# Fitting a nanobody to an anti-sigma factor antagonist

The target, an anti-sigma factor antagonist from Lachnospiraceae: MEYELNGVNLIVHLPGELDHHSVRTLPQDIELLFGEYEIRRIIFDFSAVTFMDSSGIGAVLGRYKRMCERDGDITLYGMNRRTRKLLEMAGVGKLAAMYEKKEEALKR

The starting nanobody: DVQLVESGGGLVQPGGSLRLSCAASGDLSGFSIVGWYRQAPGKQRELVATISNSGKANYADSVKGRFTISRDNAKNTVYLQMNSLRPEDTAVYYCNALKNIGPNIFRSYWGQGTLVTVSS

Backbone model:
């Protein structure tokens, strides 16, 4: 899993398959970064994602809850058509803004 | 590429000590944060200790005063000295590290784990 810092934004570059195996360590990786850097927003990069199951959705929701505890937020970008539909059906769109491109997710 | 290999696990009696090692196959100086996690049977993986690139160590309350994390960049190794071991410390222990691979870009690495059994 690769991570990129941009100011107070943590960009998570998600792998092609977002499942139980690939998301297993995501919470722990992010908590290490919280200990070293000030992070107010997690930005999920879905550009490489071609498959996602309920574990992948759960990972996004888990990070949303964690960021609420920290008075921060999450955003998403780069979803393909199928991935976006799955996230919307799970209600993620009501919790987090979804963008087409990285630059949009970084702006405010 | 970097590999993390844990060693030092084993069977120990309560009150005993073990020293875990996490050896990196690459230059450890590029790692921003290194941590030890553990997972007991049927439980979630939990943080045990971290050491930052500034040398600051943090510990879970359950191990504070008994465990010490340290870092030897010359040997590309991170250590977890575990003293006064208790049966509840029984778990698979994992090394985790975030390596800086570019300007503000990090890659996570995990070891395969080493089993520690504290038998009463």
């Amino acid at each position: 899993m690769e991570y990129e810092l941009n100011g107070v934004n943590l960009i998570v570059h998600l792998p092609g398959e977002l499942d139980h195996h690939s998301v297993r360590t995501l919470p722990q990786d992010i908590e290490l970064l919280f200990g070293e850097y000030e992070i107010r927003r997690i930005i999920f990069d879905f550009s490489a994602v071609t498959f996602m199951d309920s574990s992948g959705i759960g990972a996004v929701l888990g990070r949303y809850k964690r960021m609420c505890e920290r008075d921060g937020d999450i955003t998403l970008y780069g979803m393909n058509r199928r991935t976006r539909k799955l996230l919307e059906m799970a209600g993620v769109g009501k919790l987090a803004a979804m963008y087409e491109k990285k630059e949009e997710a970084l702006k405010r | 590429d970097v590999q993390l290999v844990e060693s030092g696990g084993g069977l120990v009696q309560p009150g005993g000590s073990l020293r875990l090692s996490c050896a990196a196959s690459g230059d450890l100086s590029g790692f921003s944060i290194v941590g030890w996690y553990r997972q007991a049977p049927g439980k979630q993986r939990e943080l045990v200790a971290t050491i930052s690139n500034s040398g600051k160590a943090n510990y879970a309350d359950s191990v504070k005063g008994r465990f010490t994390i340290s870092r030897d960049n010359a040997k590309n190794t991170v250590y977890l000295q575990m003293n006064s071991l208790r049966p509840e410390d029984t778990a698979v222990y994992y090394c985790n590290a975030l390596k800086n691979i570019g300007p503000n870009i990090f890659r996570s690495y995990w070891g395969q784990g080493t089993l520690v059994t504290v038998s009463s």

The site pairs a target strand, Met1 to Leu5, with a helix running from around Arg24 to Glu36, followed by Tyr37. The binder's CDR3 loop lies along the strand, while CDR1, CDR2 and the framework face the helix. Numbering is sequential along each chain, not an antibody scheme.

Every structure and change in binding here is computed, not measured. Each candidate mutates the baseline, the best binder so far, which stays in place unless beaten.

## The strand and the helix face

Problem: What does Ser52Ala + Phe106Ser + Arg107Lys do to binding? Ser52 grazes target Glu36, Phe106 packs against target Leu5 and Tyr37, and Arg107 forms a salt bridge with target Glu2.

Solution: Predicted binding becomes much weaker, and no reliable complex emerges. Losing the large hydrophobic side chain at 106 is a plausible cause, though not an isolated one.

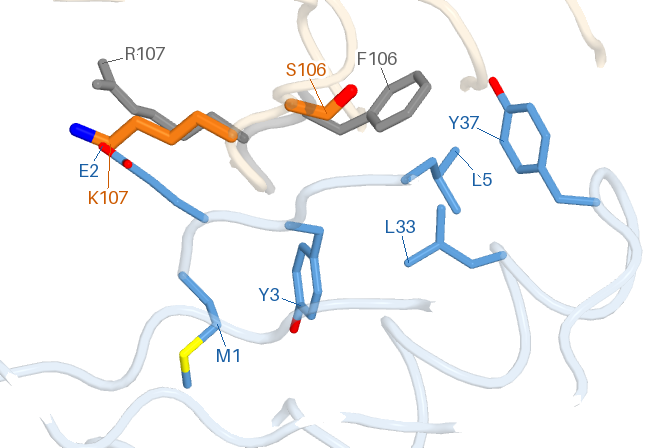
Phe106Ser and Arg107Lys near target Glu2, Leu5 and Tyr37, with old side chains gray, new ones orange and target residues blue. Here and below, any dashes link polar atoms that lie close in one sampled model; the description keeps to bonds found in a majority of the models.

Problem: What's the verdict on Ile33Thr + Leu98Gly + Asn104Gln? Ile33 touches target Leu32 and Glu36, Leu98 touches target Tyr3, Leu32 and Leu33, and Asn104 pairs backbones with target Leu5.

Solution: Very unfavorable: far weaker predicted binding. The binder cannot be placed with confidence, perhaps because two hydrophobic contacts with the helix are stripped back at once.

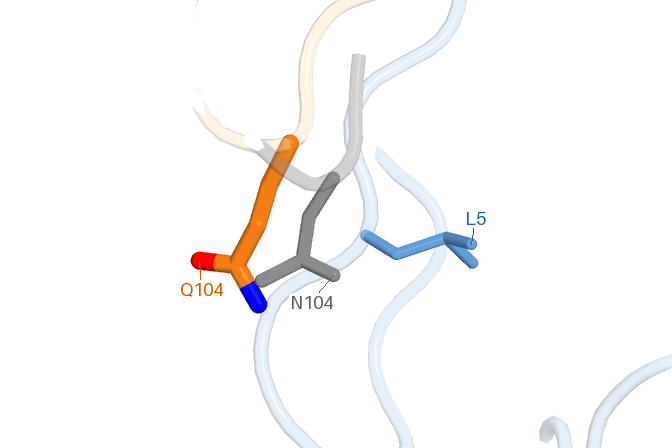
Asn104Gln beside target Leu5.

## Around target Asp29

Problem: Would Ile33Phe + Asn96Met + Ser108Lys improve the binder? Ile33 rests on the helix, while Asn96 and Ser108 both hydrogen-bond to target Asp29.

Solution: Probably not; it looks worse. Phe33 reaches more of the helix and Lys108 forms a salt bridge with Asp29, but Met96 hardly makes contact and the framework loses its hold on target Gln28. Those losses may outweigh the gains.

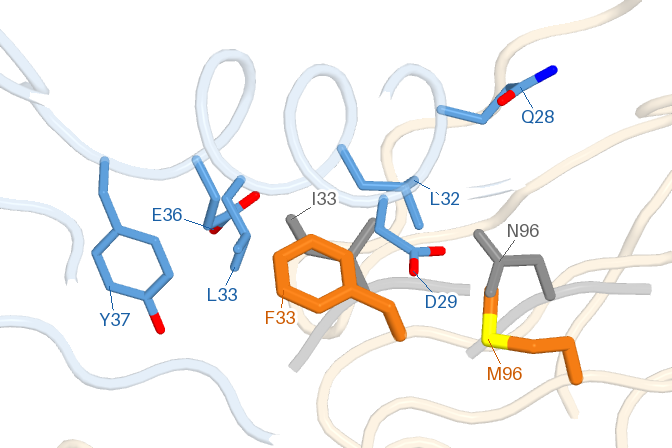
Ile33Phe and Asn96Met near target Asp29, Leu32 and Glu36.

Problem: Is binding increased, decreased or unchanged by Thr50Ile + Ser108Lys? Thr50 sits against target Leu32, and Ser108 hydrogen-bonds to target Asp29.

Solution: Sharply decreased, by prediction. Ile50 keeps the Leu32 contact and Lys108 again pairs with Asp29, yet binder Tyr37 and Arg45 again release target Gln28. The long lysine may shift how the binder sits.

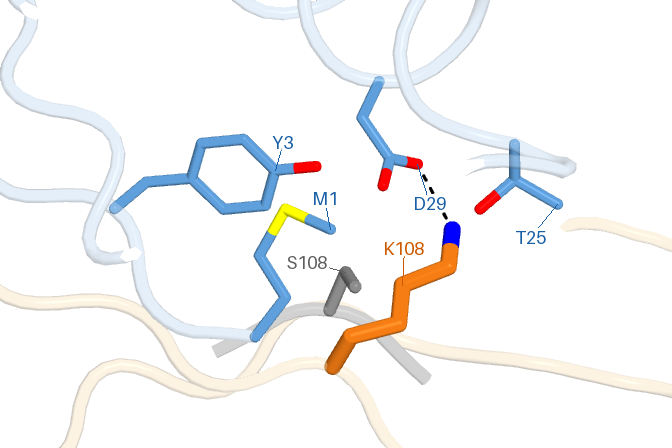
Ser108Lys near target Thr25 and Asp29.

Problem: What does Leu98Phe + Ser108Gln do to the interaction? Leu98 nestles among target Tyr3, Leu32 and Leu33, with Ser108 bonded to target Asp29.

Solution: It is predicted to loosen it. Phe98 adds contact with Asp29, but positions 96 and 108 both lose their hydrogen bonds to that carboxylate, a likely cost.

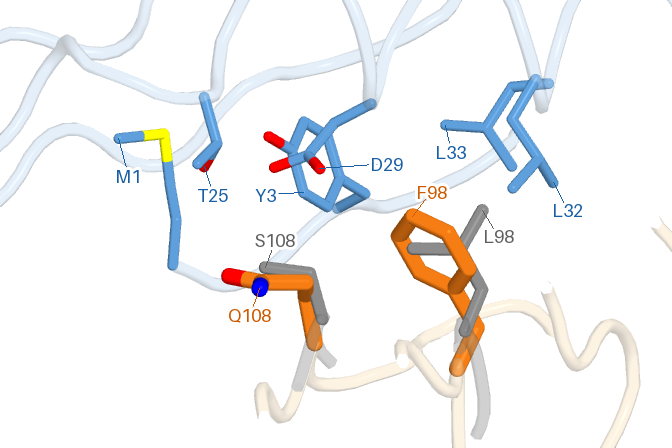
Leu98Phe and Ser108Gln around target Tyr3, Asp29 and Leu32.

## Around target Leu32

Problem: What consequence does Thr50Glu + Leu98Phe have? Both original residues touch target Leu32.

Solution: Modelled binding becomes weaker. Both replacements keep that contact, and Phe98 also reaches target Asp29, so lost contacts are no explanation. Glu50 may be unwelcome as a negative charge against a leucine on an acidic helix.

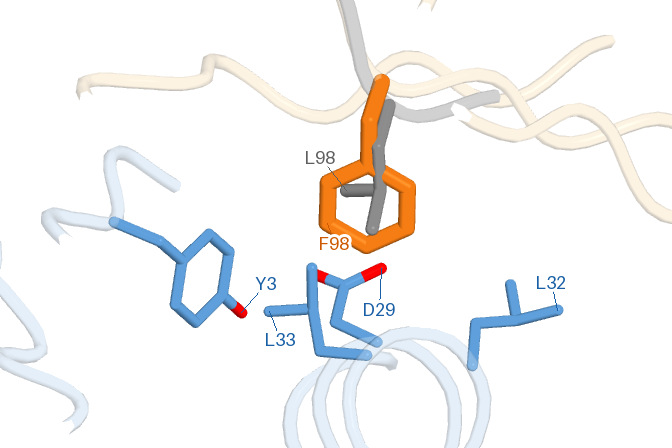
Leu98Phe among target Tyr3, Asp29, Leu32 and Leu33.

Problem: What's the verdict on Asn96Tyr + Leu98Thr + Ile101Pro? Asn96 bonds to target Asp29, Leu98 bridges strand and helix, and Ile101 leans on target Glu2.

Solution: Unfavorable: weaker predicted binding. Tyr96 touches target Leu32 but loses the hydrogen bond, and neither Thr98 nor Pro101 keeps a stable contact. Threonine is probably too short to fill leucine's place.

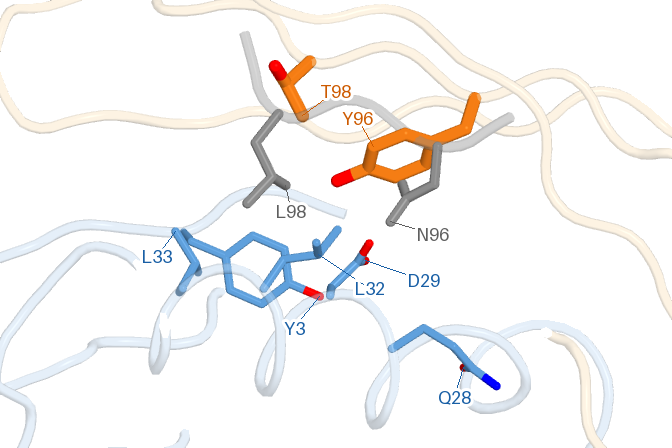
Asn96Tyr and Leu98Thr near target Asp29, Leu32 and Leu33.

## Target Leu5 and the end of the helix

Problem: Would Asn53Gly + Asn104Leu make the binder better? Asn53 has no lasting contact, while Asn104 touches target Leu5 and hydrogen-bonds to it backbone to backbone.

Solution: Probably not; it looks about the same. Gly53 stays clear and Leu104 keeps both interactions, as one might expect when the hydrogen bond needs no particular side chain.

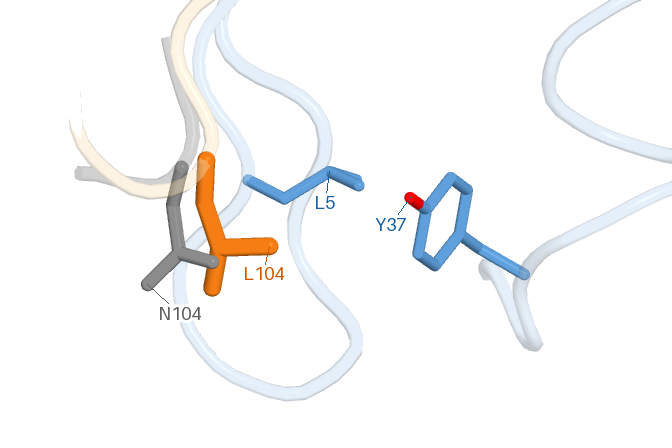
Asn104Leu near target Leu5 and Tyr37.

Problem: Does Ser32Pro + Phe106Leu increase binding, decrease it or leave it unchanged? Ser32 brushes target Tyr37, and Phe106 packs against that ring and target Leu5.

Solution: Predicted binding increases, and this becomes the baseline. Pro32 now rests on target Tyr37, while Leu106 preserves the packing and the backbone bond to target Tyr3. Proline may steady CDR1, or leucine may fit more easily; the credit cannot be divided.

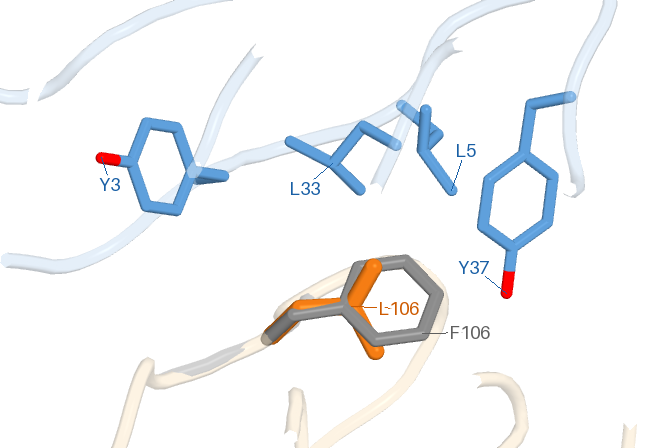
Phe106Leu among target Tyr3, Leu5, Leu33 and Tyr37.

Problem: What does Ile33Asp + Asn58Arg do to the interaction? Ile33 covers target Leu32 and Glu36, while Asn58 makes no steady contact.

Solution: It loosens it greatly in the prediction. Arg58 finds no partner. Asp33 still touches Leu32 but brings its negative charge close to Glu36, so repulsion is the likely culprit.

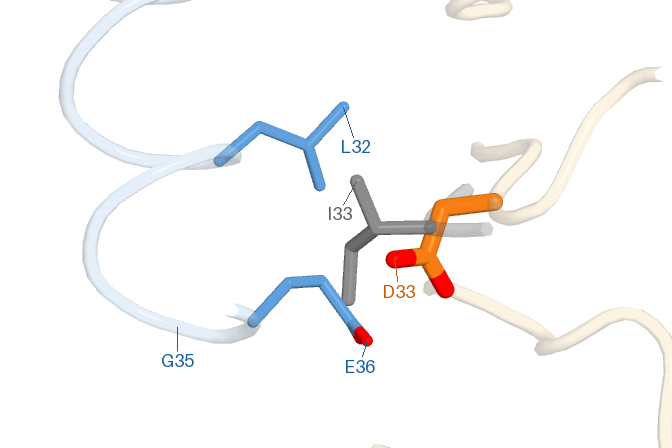
Ile33Asp beside target Leu32 and Glu36.

Problem: What consequence does Pro32Ala + Ala57Thr + Leu98Phe have? Pro32 rests on target Tyr37, Ala57 has no steady partner, and Leu98 touches target Tyr3, Leu32 and Leu33.

Solution: Essentially none; predicted binding holds, and the baseline stays. Phe98 adds target Asp29 and Thr57 remains clear, but Ala32 only skims target Tyr37 and Leu106 loses target Leu5. Gains and losses may cancel.

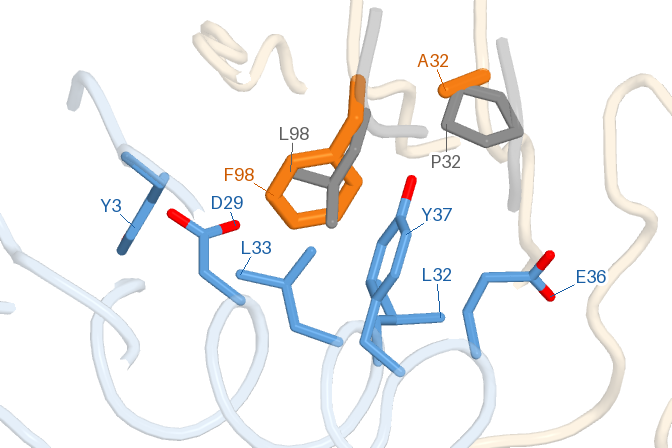
Leu98Phe and Pro32Ala near target Tyr3, Leu32 and Tyr37.

Problem: What's the verdict on Ile33Val + Ile105Leu? Ile33 contacts target Leu32 and Glu36, and Ile105 contacts target Glu4.

Solution: Indifferent: no real change is predicted, so neither is kept. Both replacements retain their partners, suggesting that a similar aliphatic side chain is enough.

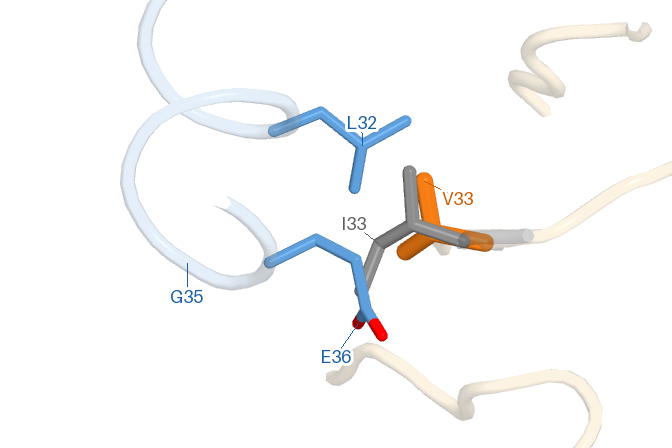
Ile33Val beside target Leu32 and Glu36.

## Where helix and strand meet

Problem: Would Gly35Lys + Leu106Phe improve the binder? Gly35 lies just within reach of target Leu32, and Leu106 packs against target Leu5 and Tyr37.

Solution: Probably not; it looks worse. Lys35 gains a salt bridge to target Asp29 and Phe106 adds packing with target Tyr3. However, Ser108 loses its bond to Asp29, Leu98 leaves Leu32, and binder Tyr37 loses its bond to target Gln28. Lysine may crowd a spot that glycine leaves open.

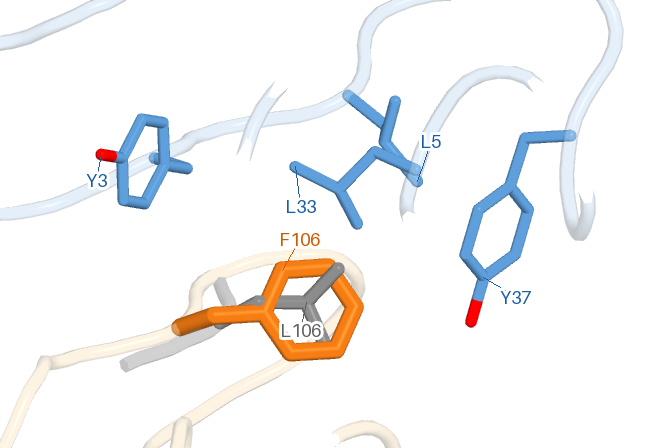
Leu106Phe among target Tyr3, Leu5, Leu33 and Tyr37.

Problem: Is binding increased, decreased or unchanged by Ser52Asn + Leu98Phe + Asn104Thr? Ser52 grazes target Glu36, Leu98 bridges strand and helix, and Asn104 lies against target Leu5.

Solution: Increased, by prediction, making this the baseline. Asn52 hydrogen-bonds to Glu36, Phe98 reaches target Asp29, and Thr104 keeps only the backbone bond to Leu5. Ser108 gains another bond to target Met1. Asparagine's longer reach plausibly helps, since earlier Phe98 candidates bring no gain, but no mutation is tested alone.

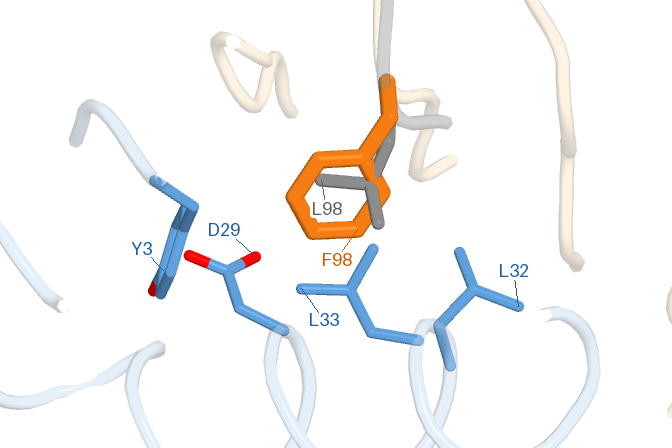
Leu98Phe between target Tyr3 and the helix residues Asp29, Leu32 and Leu33.

Problem: What does Gly35Gln + Leu106Val + Arg107Ile do to the interaction? Gly35 sits close to target Leu32, Leu106 packs against target Leu5 and Tyr37, and Arg107 pairs with target Glu2.

Solution: It is predicted to loosen it drastically, leaving no dependable complex. Crowding at 35, shorter reach at 106 and the missing charge at 107 could all contribute.

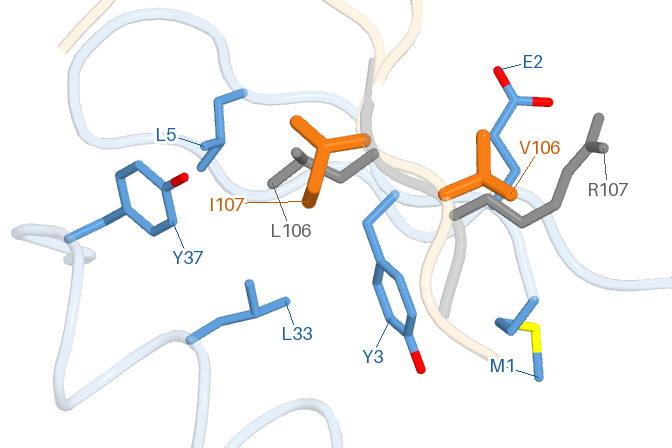
Leu106Val and Arg107Ile near target Glu2, Leu5 and Tyr37.

Problem: What consequence does Pro32Ala + Asn52His + Leu106Phe have? Pro32 now only brushes target Glu36 and Tyr37, Asn52 bonds to Glu36, and Leu106 touches target Leu5 and Tyr37.

Solution: Predicted binding becomes weaker. His52 keeps the hydrogen bond and Phe106 keeps the packing, but Ala32 drops out of contact and Asn96 leaves target Leu32. The contacts do not single out a cause.

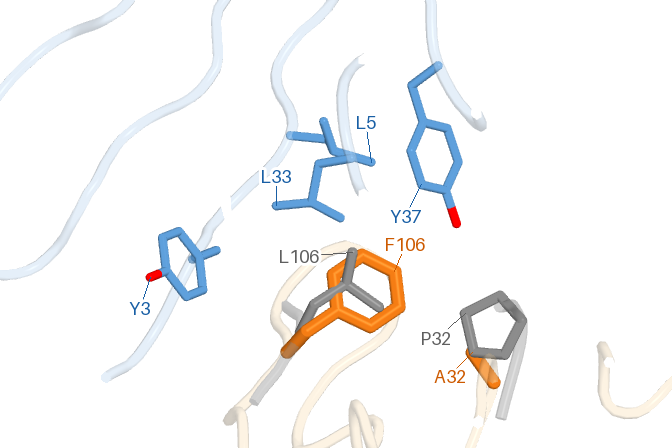
Leu106Phe and Pro32Ala near target Leu5 and Tyr37.

## What this target wants

The best design carries Ser32Pro + Ser52Asn + Leu98Phe + Asn104Thr + Phe106Leu. It is predicted to bind better than the start, with moderate confidence in the modelled interface.

Its sequence: DVQLVESGGGLVQPGGSLRLSCAASGDLSGFPIVGWYRQAPGKQRELVATINNSGKANYADSVKGRFTISRDNAKNTVYLQMNSLRPEDTAVYYCNAFKNIGPTILRSYWGQGTLVTVSS

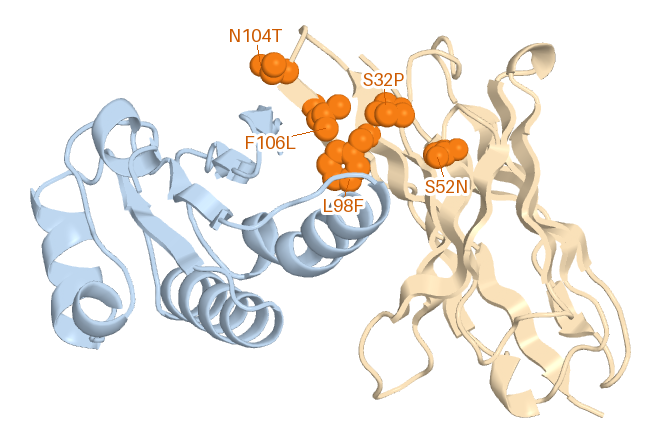
The final complex, with the target pale blue, the binder pale orange and side chains that differ from the start as orange spheres.

The predictions favor a CDR3 whose backbone at 104, 106 and 108 pairs with target Leu5, Tyr3 and Met1. The side chain at 104 looks free to vary. Hydrophobic packing carries much of the rest: isoleucine or valine at binder position 33, leucine or phenylalanine at 98, and leucine, seemingly ahead of phenylalanine, at 106. Proline at 32 accompanies one gain.

The target's acidic residues appear to suit Arg107 at Glu2, Asn52 at Glu36, and Ser108 and Trp110 at Asp29, with binder Tyr37 holding the backbone of target Gln28. Every candidate that replaces binder Gly35, Thr50, Asn96, Arg107 or Ser108 fares worse, though always alongside other mutations.

The predictions argue against negative charge at 33 or 50, small side chains at 98 or 106, and lysines at 35 or 108 that gain a salt bridge while existing hydrogen bonds are lost.